# Nanobody edits against magnesium-dependent phosphatase 1

The nanobody covered a patch of magnesium-dependent phosphatase 1 where helix ends and loops surround a short stretch of strand, mixing hydrophobic side chains with polar and basic ones. All structures and binding changes here were computed rather than measured, and reflect how a structure prediction model rated each variant's interface.

Target sequence: MARFPKLAVFDLDYTLWPFWVDTHVDPPFHRSSDGTVLDSRGRTIRLYPDVPEILERLQGLGVPVAAASRTGEIKGANQLLELFGLLRYFVHLEIYPGSKVTHFQRLQQKTGVPFSQMIFFDDEKRNIVDVGKLGTE

Starting nanobody: QVQLVESGGGLVQPGRSLRLSCAASGYSVKDYVSAWYRQAPGKQRELVASIFTNGVTNYADSVKGRFTISRDNGKNTVYLQMNSLKPEDTAVYYCNVAASDYWGQGTQVTVSS

Structure prediction before any mutation:
């Protein structure tokens, strides 16, 4: 069995959901009576469909998961993580503006995991690693 | 209101064992990743162990084989069993509900001959 990463780090915008939370939608968000997550203008907010399954798979393999996002819409991003029931998977959130270098430096500081043992998922490549392949290959 | 209360720390000789407890209120430990962290003086906080909602565990390399994280959902409590303690395990130990702002006040563990 191949060695697992010690920490999986996810971007939020265009990684968990197909939009920029500070631009494309209008926080605050809420859950409607039918369970749908809506923004303040009533638009339906959805994750990418594979996201919950990927996070469940990482949990099944015991791989800790963290978030790293440069968004300035900090409250809204945290609210979406809560409303979609995703907080249960994350050991750390680094959600604030600035260079991603800062986010990763803080994650290393908080977790003690060296950068070489982290894997990062971001929106530019849709670089979601198949956890099953990492665990079975 | 979420509260986390760590206990079980103390002064022990190398090679001995301690069991830390984290009593939680205001949420159910079964629904979130729970973790133990430690911070030694002058050092950065380190993730030591985590227990996932499905019961799977993960450990830092420095404690693997010596420490065991567990939980009792009925008592809403997370534990850290620390065996074969070494001086480098000296730190304040904190429990945390992962991905949240809720932290306990910590419990001091000192391993000294």
């Amino acid at each position: 069995m191949a060695r697992f990463p010690k920490l999986a780090v996810f971007d939020l915008d265009y990684t968990l959901w197909p939009f920029w939370v500070d631009t494309h939608v209008d926080p605050p968000f809420h859950r409607s009576s039918d369970g749908t997550v809506l923004d303040s203008r009533g638009r339906t907010i959805r994750l990418y469909p594979d996201v919950p399954e990927i996070l469940e798979r990482l949990q099944g393999l015991g791989v800790p998961v963290a978030a790293a996002s440069r968004t300035g819409e900090i409250k809204g991003a945290n609210q979406l993580l809560e409303l979609f029931g995703l907080l249960r998977y994350f050991v750390h959130l680094e959600i604030y503006p600035g260079s991603k270098v800062t986010h990763f430096q803080r994650l290393q500081q908080k977790t003690g995991v060296p950068f070489s043992q982290m894997i990062f998922f971001d929106d530019e490549k849709r670089n979601i690693v198949d956890v099953g392949k990492l665990g079975t290959e | 209101q979420v509260q986390l209360v760590e206990s079980g720390g103390g002064l022990v000789q190398p090679g001995r064992s301690l069991r830390l407890s984290c009593a939680a209120s205001g949420y159910s430990v079964k629904d979130y990743v729970s973790a133990w962290y430690r911070q030694a003086p002058g050092k950065q906080r380190e993730l030591v162990a985590s227990i996932f909602t499905n019961g799977v565990t993960n450990y830092a390399d420095s404690v693997k084989g010596r420490f065991t994280i567990s939980r009792d959902n009925g008592k809403n409590t997370v534990y850290l069993q620390m065996n074969s303690l070494k001086p480098e395990d000296t730190a304040v130990y904190y429990c945390n509900v992962a991905a949240s702002d809720y932290w306990g006040q910590g419990t001091q563990v000192t391993v000294s001959s």

Numbering runs sequentially along each chain, without an antibody scheme. Every edit was made in the nanobody, on the best design so far.

## Aspartate 31 to tryptophan

Asp31, in CDR1, only grazed the target's Arg88. Tryptophan gave a predicted loss. The variant could not be placed reliably on the target, so contacts offered no explanation.

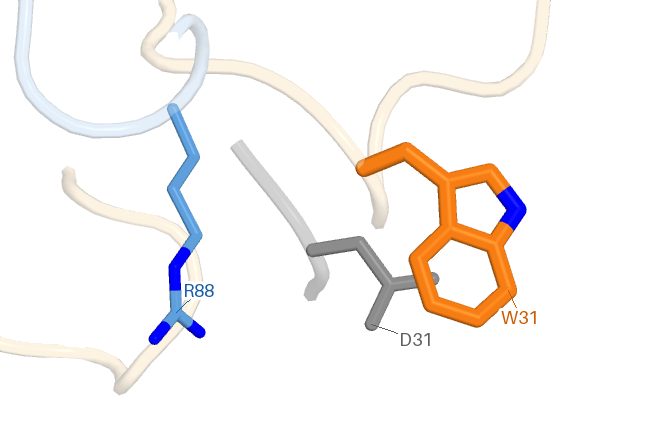
Aspartate 31 to tryptophan beside target Arg88, with the old side chain gray, the new one orange and the target blue. Here and below, any dashes link polar atoms that lie close in one sampled model; the text follows the consensus of the predictions, so the two can differ.

## Phenylalanine 52 to tyrosine and valine 56 to threonine

In CDR2, Phe52 lay against target Gln59, Gly62, Val63 and Pro64, while Val56 skimmed target Gln59, Gly60 and Gly62. Together the edits produced a predicted loss, with an uncertain pose. Both added hydroxyl groups, which can be costly to bury without a partner.

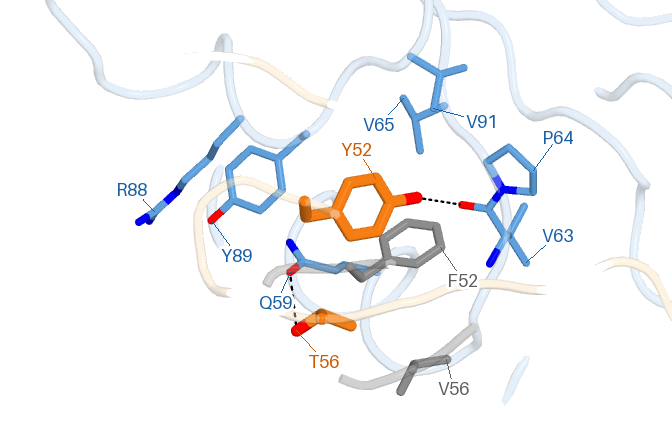
Phenylalanine 52 to tyrosine and valine 56 to threonine, with target Gln59, Val63 and Pro64.

## Alanine 99 to phenylalanine

Ala99, in CDR3, made backbone hydrogen bonds with target Phe90 and Val91 and rested on Leu93. A predicted loss followed the edit. No dependable pose emerged, but a large ring may not fit where the backbones approach so closely.

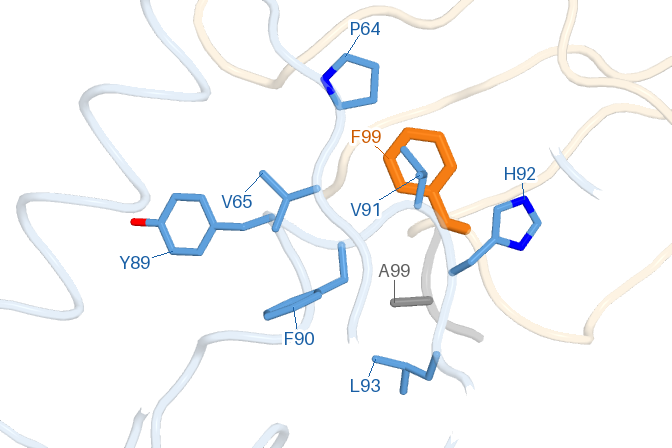
Alanine 99 to phenylalanine, overlaid on the earlier pose near target Phe90, Val91 and Leu93.

## Threonine 53 to glutamine

Thr53, in CDR2, hydrogen-bonded to target Gln59 and leaned on Arg88. The result was a predicted loss, with the placement unresolved. Glutamine can also form hydrogen bonds, but may have been too long to keep this one.

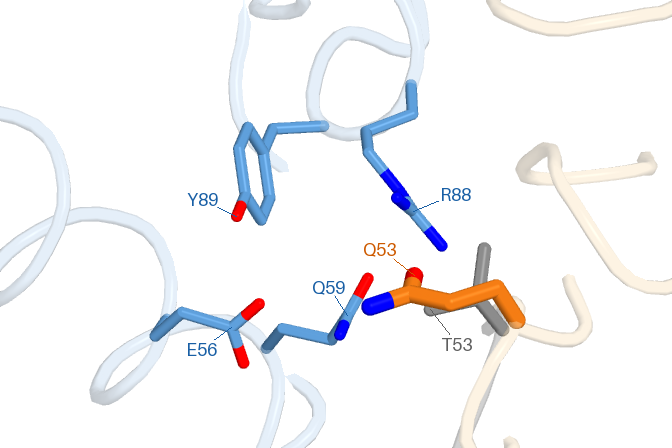
Threonine 53 to glutamine, overlaid on the earlier pose near target Gln59 and Arg88.

## Phenylalanine 52 to tyrosine

This variant changed only Phe52, the ring covering target Gln59 and the loop from Gly62 to Pro64. It showed a predicted loss and no trustworthy pose. The extra hydroxyl was thus unfavorable even alone, perhaps for lack of room or a polar partner.

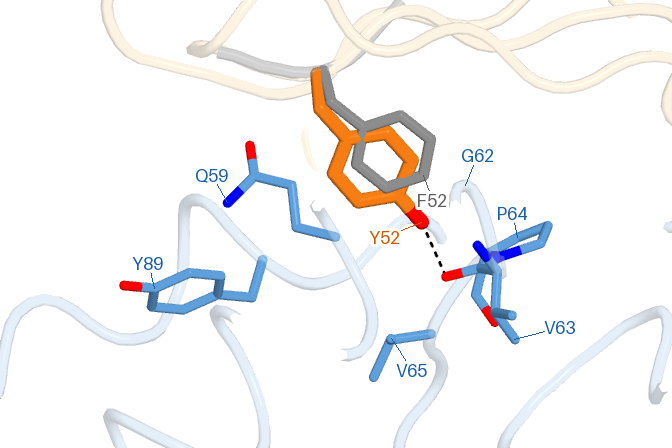
Phenylalanine 52 to tyrosine, with target Gln59, Gly62, Val63 and Pro64.

## Valine 33 to tryptophan

Val33, in CDR1, contacted target Tyr89 and Val91 and shared a backbone hydrogen bond with Arg88. Tryptophan brought a predicted loss. Crowding was a plausible cause, though the modelled complex was too uncertain to show it.

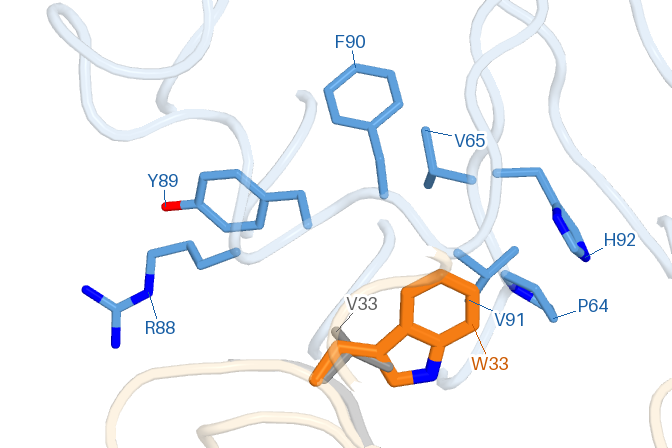
Valine 33 to tryptophan, overlaid on the earlier pose near target Arg88, Tyr89 and Val91.

## Tyrosine 32 to tryptophan and valine 56 to isoleucine

Tyr32, in CDR1, brushed target Arg88, and Val56 lightly touched target Gln59, Gly60 and Gly62. Enlarging both led to a predicted loss. The new contacts were unclear, and neither edit could be singled out.

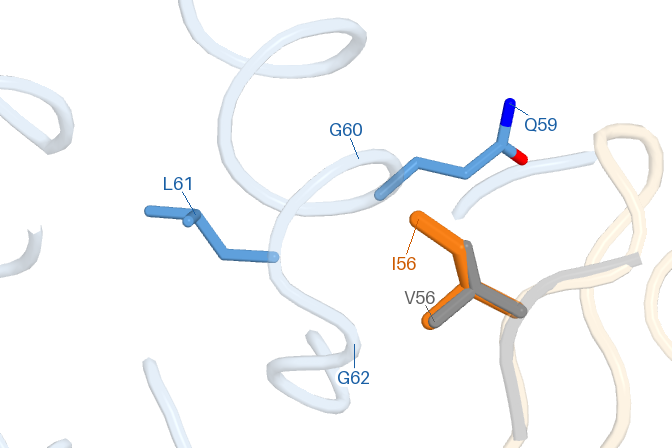
Valine 56 to isoleucine, overlaid on the earlier pose near target Gln59, Gly60 and Gly62.

## Aspartate 31 to asparagine

This edit removed the charge from Asp31, at the fringe of target Arg88. It yielded a predicted gain, and the variant became the best design so far. Asn31 made the same marginal contact, which left the gain unexplained.

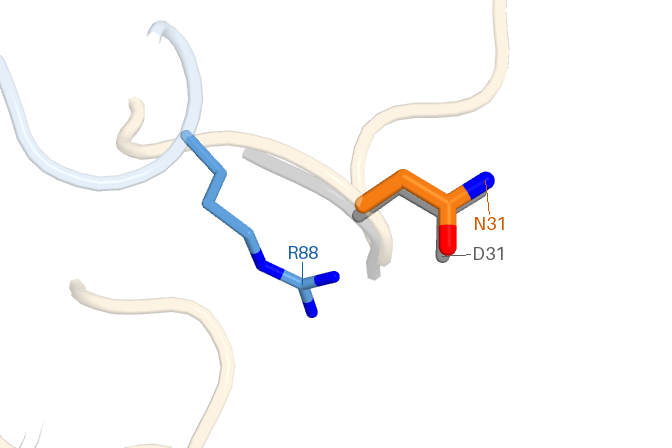
Aspartate 31 to asparagine beside target Arg88.

## Asparagine 54 to glutamine and alanine 99 to methionine

Asn54, in CDR2, rested on target Gln59, and Ala99 now lay along target Phe90 to Leu93. The pair registered a predicted loss against the Asn31 design, without a reliable pose. Excess bulk at 99 would fit the phenylalanine result, although Gln54 may have contributed.

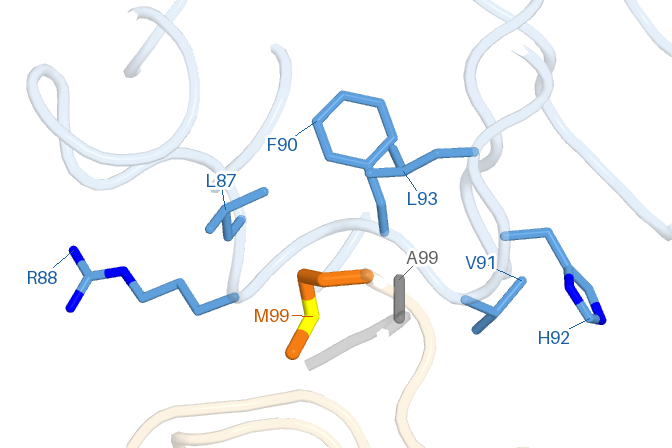
Alanine 99 to methionine, with target Phe90, Val91, His92 and Leu93.

## Threonine 53 to glutamate and alanine 99 to glutamate

Thr53 engaged target Gln59 and Arg88, while Ala99 sat against target Phe90 to Leu93. The predicted loss was large, and the nanobody's position was uncertain. Long, charged side chains probably suited these close contacts poorly, but their separate effects were unknown.

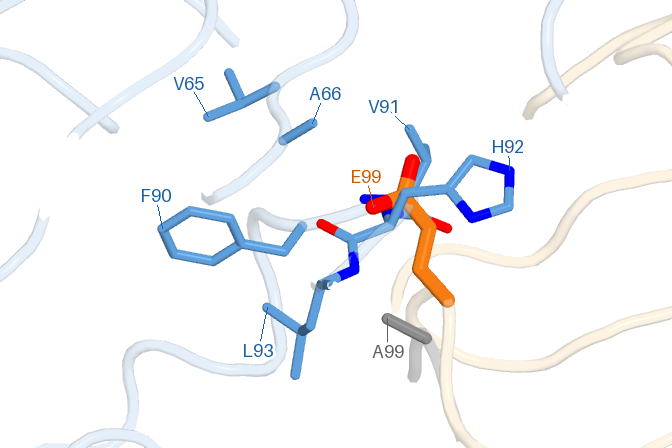
Alanine 99 to glutamate, overlaid on the earlier pose near target Phe90, Val91 and Leu93.

## Tyrosine 32 to valine and phenylalanine 52 to isoleucine

Tyr32 now pressed on target Arg88, and Phe52 covered target Gln59 and Gly62 to Pro64. Replacing both rings caused a large predicted loss. No convincing pose was found, but the smaller branched side chains may have covered too little surface.

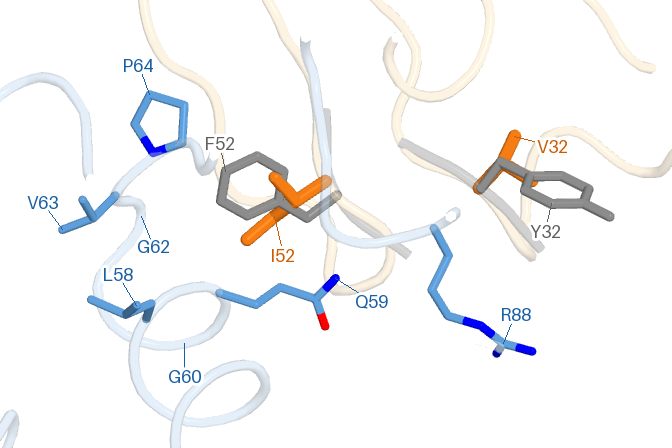
Tyrosine 32 to valine and phenylalanine 52 to isoleucine, with target Gln59, Pro64 and Arg88.

## Tyrosine 32 to arginine and alanine 98 to glycine

Tyr32 lay on target Arg88, while Ala98, in CDR3, just reached target Leu87 and Phe90. The variant showed a predicted gain, and both edits were carried forward. Arg32 only grazed target Arg88, and Gly98 only grazed Phe90. Nanobody Val33 lost its backbone bond to target Arg88, and nanobody Lys64 no longer sat near target Lys6. Less repulsion between those lysines may have helped, but the local contacts did not explain the gain.

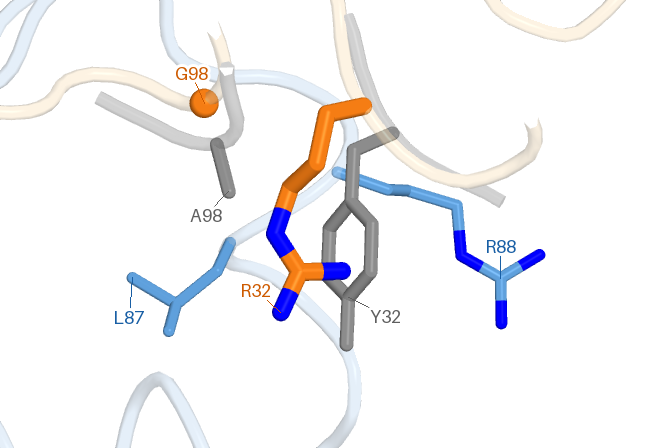
Tyrosine 32 to arginine and alanine 98 to glycine, with target Leu87 and Arg88.

## Asparagine 54 to serine

Asn54 contacted target Gln59. Shortening it left predicted binding essentially unchanged, and the edit was not kept. Ser54 reached the same residue, suggesting that the amide was dispensable.

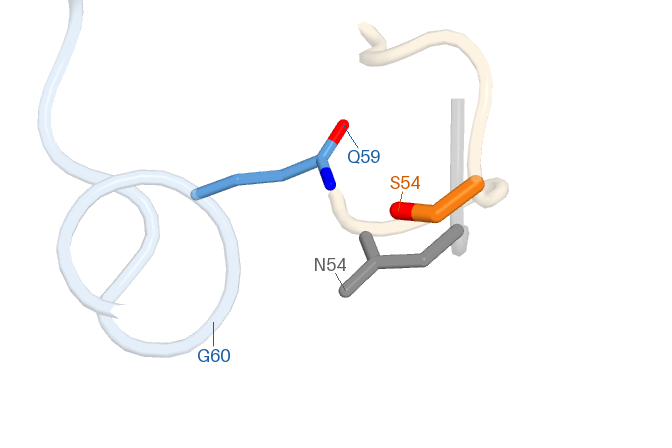
Asparagine 54 to serine, with target Gln59 and Gly60.

## Asparagine 31 to aspartate and serine 50 to isoleucine

Asn31 skimmed target Arg88, and Ser50, in CDR2, scarcely reached target Pro64. A large predicted gain made this the best design so far, with both edits retained.

Asp31 remained peripheral, whereas Ile50 settled against target Phe4 and Pro64. Nanobody Leu47 and Ala60 also met Phe4. Nanobody Asp61 exchanged its salt bridge with target Lys6 for contact with Ala2, and nanobody Ala99 lost contact with target His92. The new hydrophobic cluster was a likely reason for the gain, since aspartate at 31 had earlier fared worse than asparagine, but Ile50 was never tested alone.

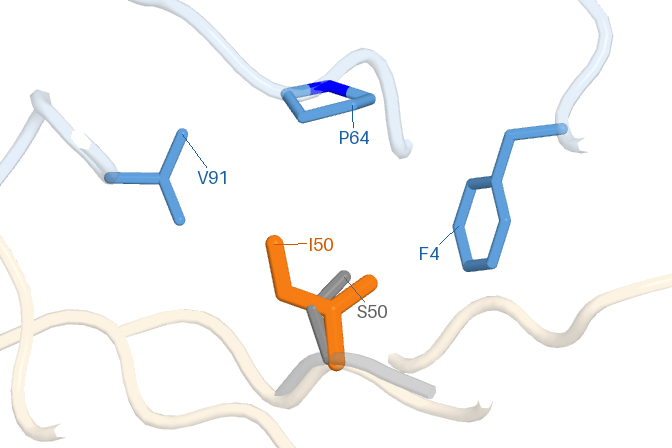
Serine 50 to isoleucine, with target Phe4, Pro64 and Val91.

## Phenylalanine 52 to isoleucine

Phe52 still spanned target Gln59, Gly62, Val63 and Pro64. This single edit incurred a large predicted loss. Ile52 kept only Gln59, suggesting that the flat ring was needed to cover the loop. Elsewhere, nanobody Asp101 approached the like-charged target Glu94, and nanobody Asp61 left target Ala2.

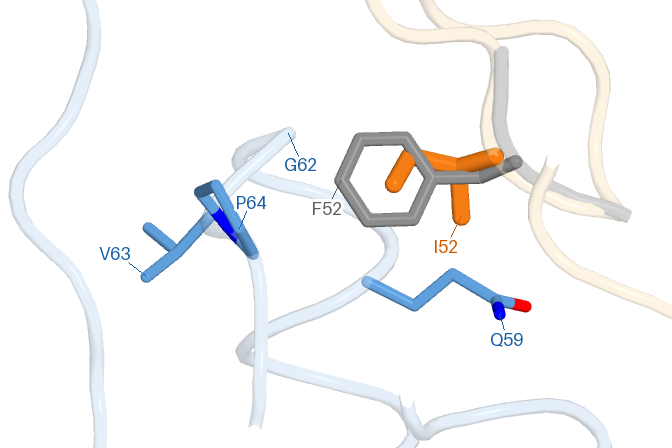
Phenylalanine 52 to isoleucine, with target Gln59, Gly62, Val63 and Pro64.

## Glycine 98 to alanine and aspartate 101 to tyrosine

In CDR3, Gly98 brushed target Phe90 and Val91, and Asp101 formed a salt bridge with target Lys110. The outcome was a predicted loss. Ala98 made only faint contacts, and Tyr101 merely grazed target Asn78 and Leu93. Among other shifts, nanobody Ala60 and Asp61 lost touch with target Phe4 and Ala2. The missing salt bridge was a plausible cause, though the edits were not separated.

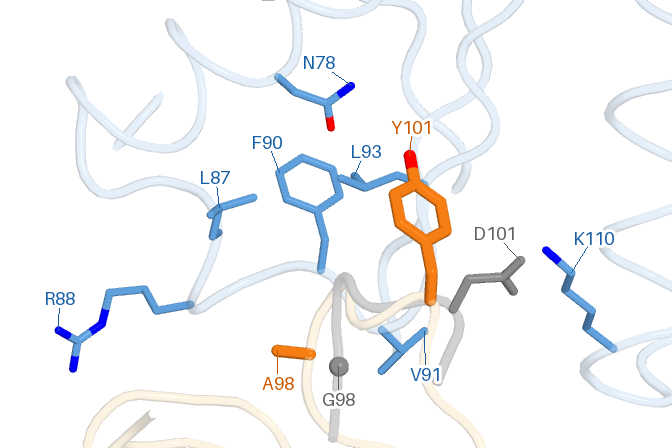
Glycine 98 to alanine and aspartate 101 to tyrosine, with target Asn78, Phe90, Leu93 and Lys110.

## Asparagine 96 to leucine

Asn96, in CDR3, lightly touched target Val91 and His92. Leucine gave neither a clear predicted gain nor a loss and was not adopted. Leu96 fitted against target Val91, but nanobody Ala99 lost its backbone bond to that residue. These and other contact changes may have cancelled out.

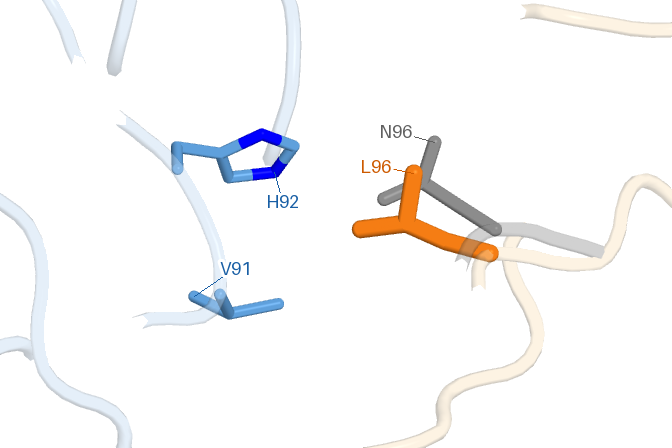
Asparagine 96 to leucine, with target Val91 and His92.

## Asparagine 54 to serine and asparagine 58 to threonine

Asn54 rested on target Gln59, while Asn58, also in CDR2, contacted target Phe4 and hydrogen-bonded to the Gly62 backbone. Predicted binding stayed about level, and neither edit was kept. Ser54 added hydrogen bonds to target Gln59, and Thr58 held the Gly62 bond but lost Phe4. Extra polar contacts may have been offset by reduced packing.

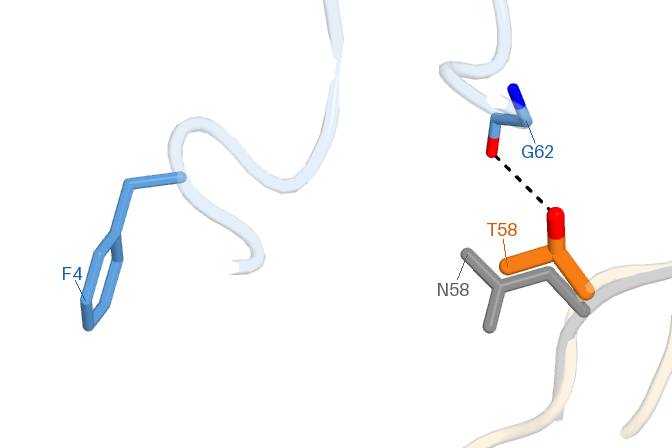
Asparagine 58 to threonine, with target Phe4 and Gly62.

## Tyrosine 32 to arginine, serine 50 to isoleucine and alanine 98 to glycine

The best design overall carried these three edits, with position 31 back at aspartate. It showed a large predicted gain over the start and a confidently modelled interface.

Final nanobody: QVQLVESGGGLVQPGRSLRLSCAASGYSVKDRVSAWYRQAPGKQRELVAIIFTNGVTNYADSVKGRFTISRDNGKNTVYLQMNSLKPEDTAVYYCNVGASDYWGQGTQVTVSS

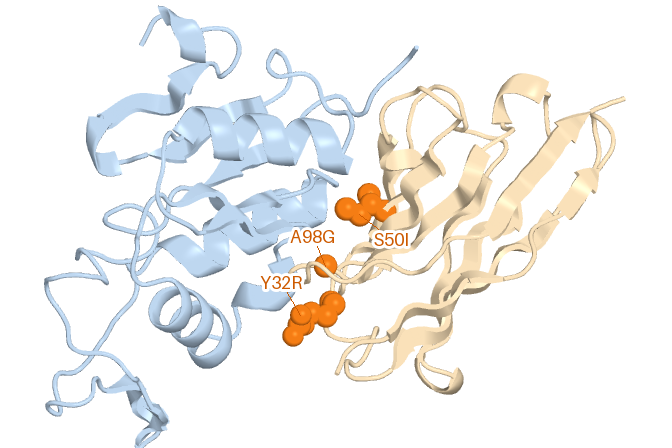
The final complex, with the target pale blue, the nanobody pale orange and side chains that differ from the start as orange spheres.

## What the target wants from a binder

The predictions favored hydrophobic cover around target Phe4 and Pro64, supplied by nanobody Leu47, Ile50, Phe52 and Ala60. Phenylalanine at 52 was the clearest preference, outperforming both tyrosine and isoleucine.

They also favored compact nanobody residues at close contacts: Val33 against target Tyr89 and Val91, Thr53 bonded to target Gln59, and Ala99 paired with the backbone of target Phe90 and Val91. Around these, nanobody Tyr37 hydrogen-bonded to target His92, and the acidic Asp101 met target Lys110. Nanobody Arg32 and Gly98 were favored as a pair, while positions 54, 58 and 96 tolerated the modest changes to serine, threonine and leucine, respectively.

The predictions argued against tryptophan at nanobody positions 31 and 33, longer side chains at 53 and 99, and probably against giving up the charge at 101.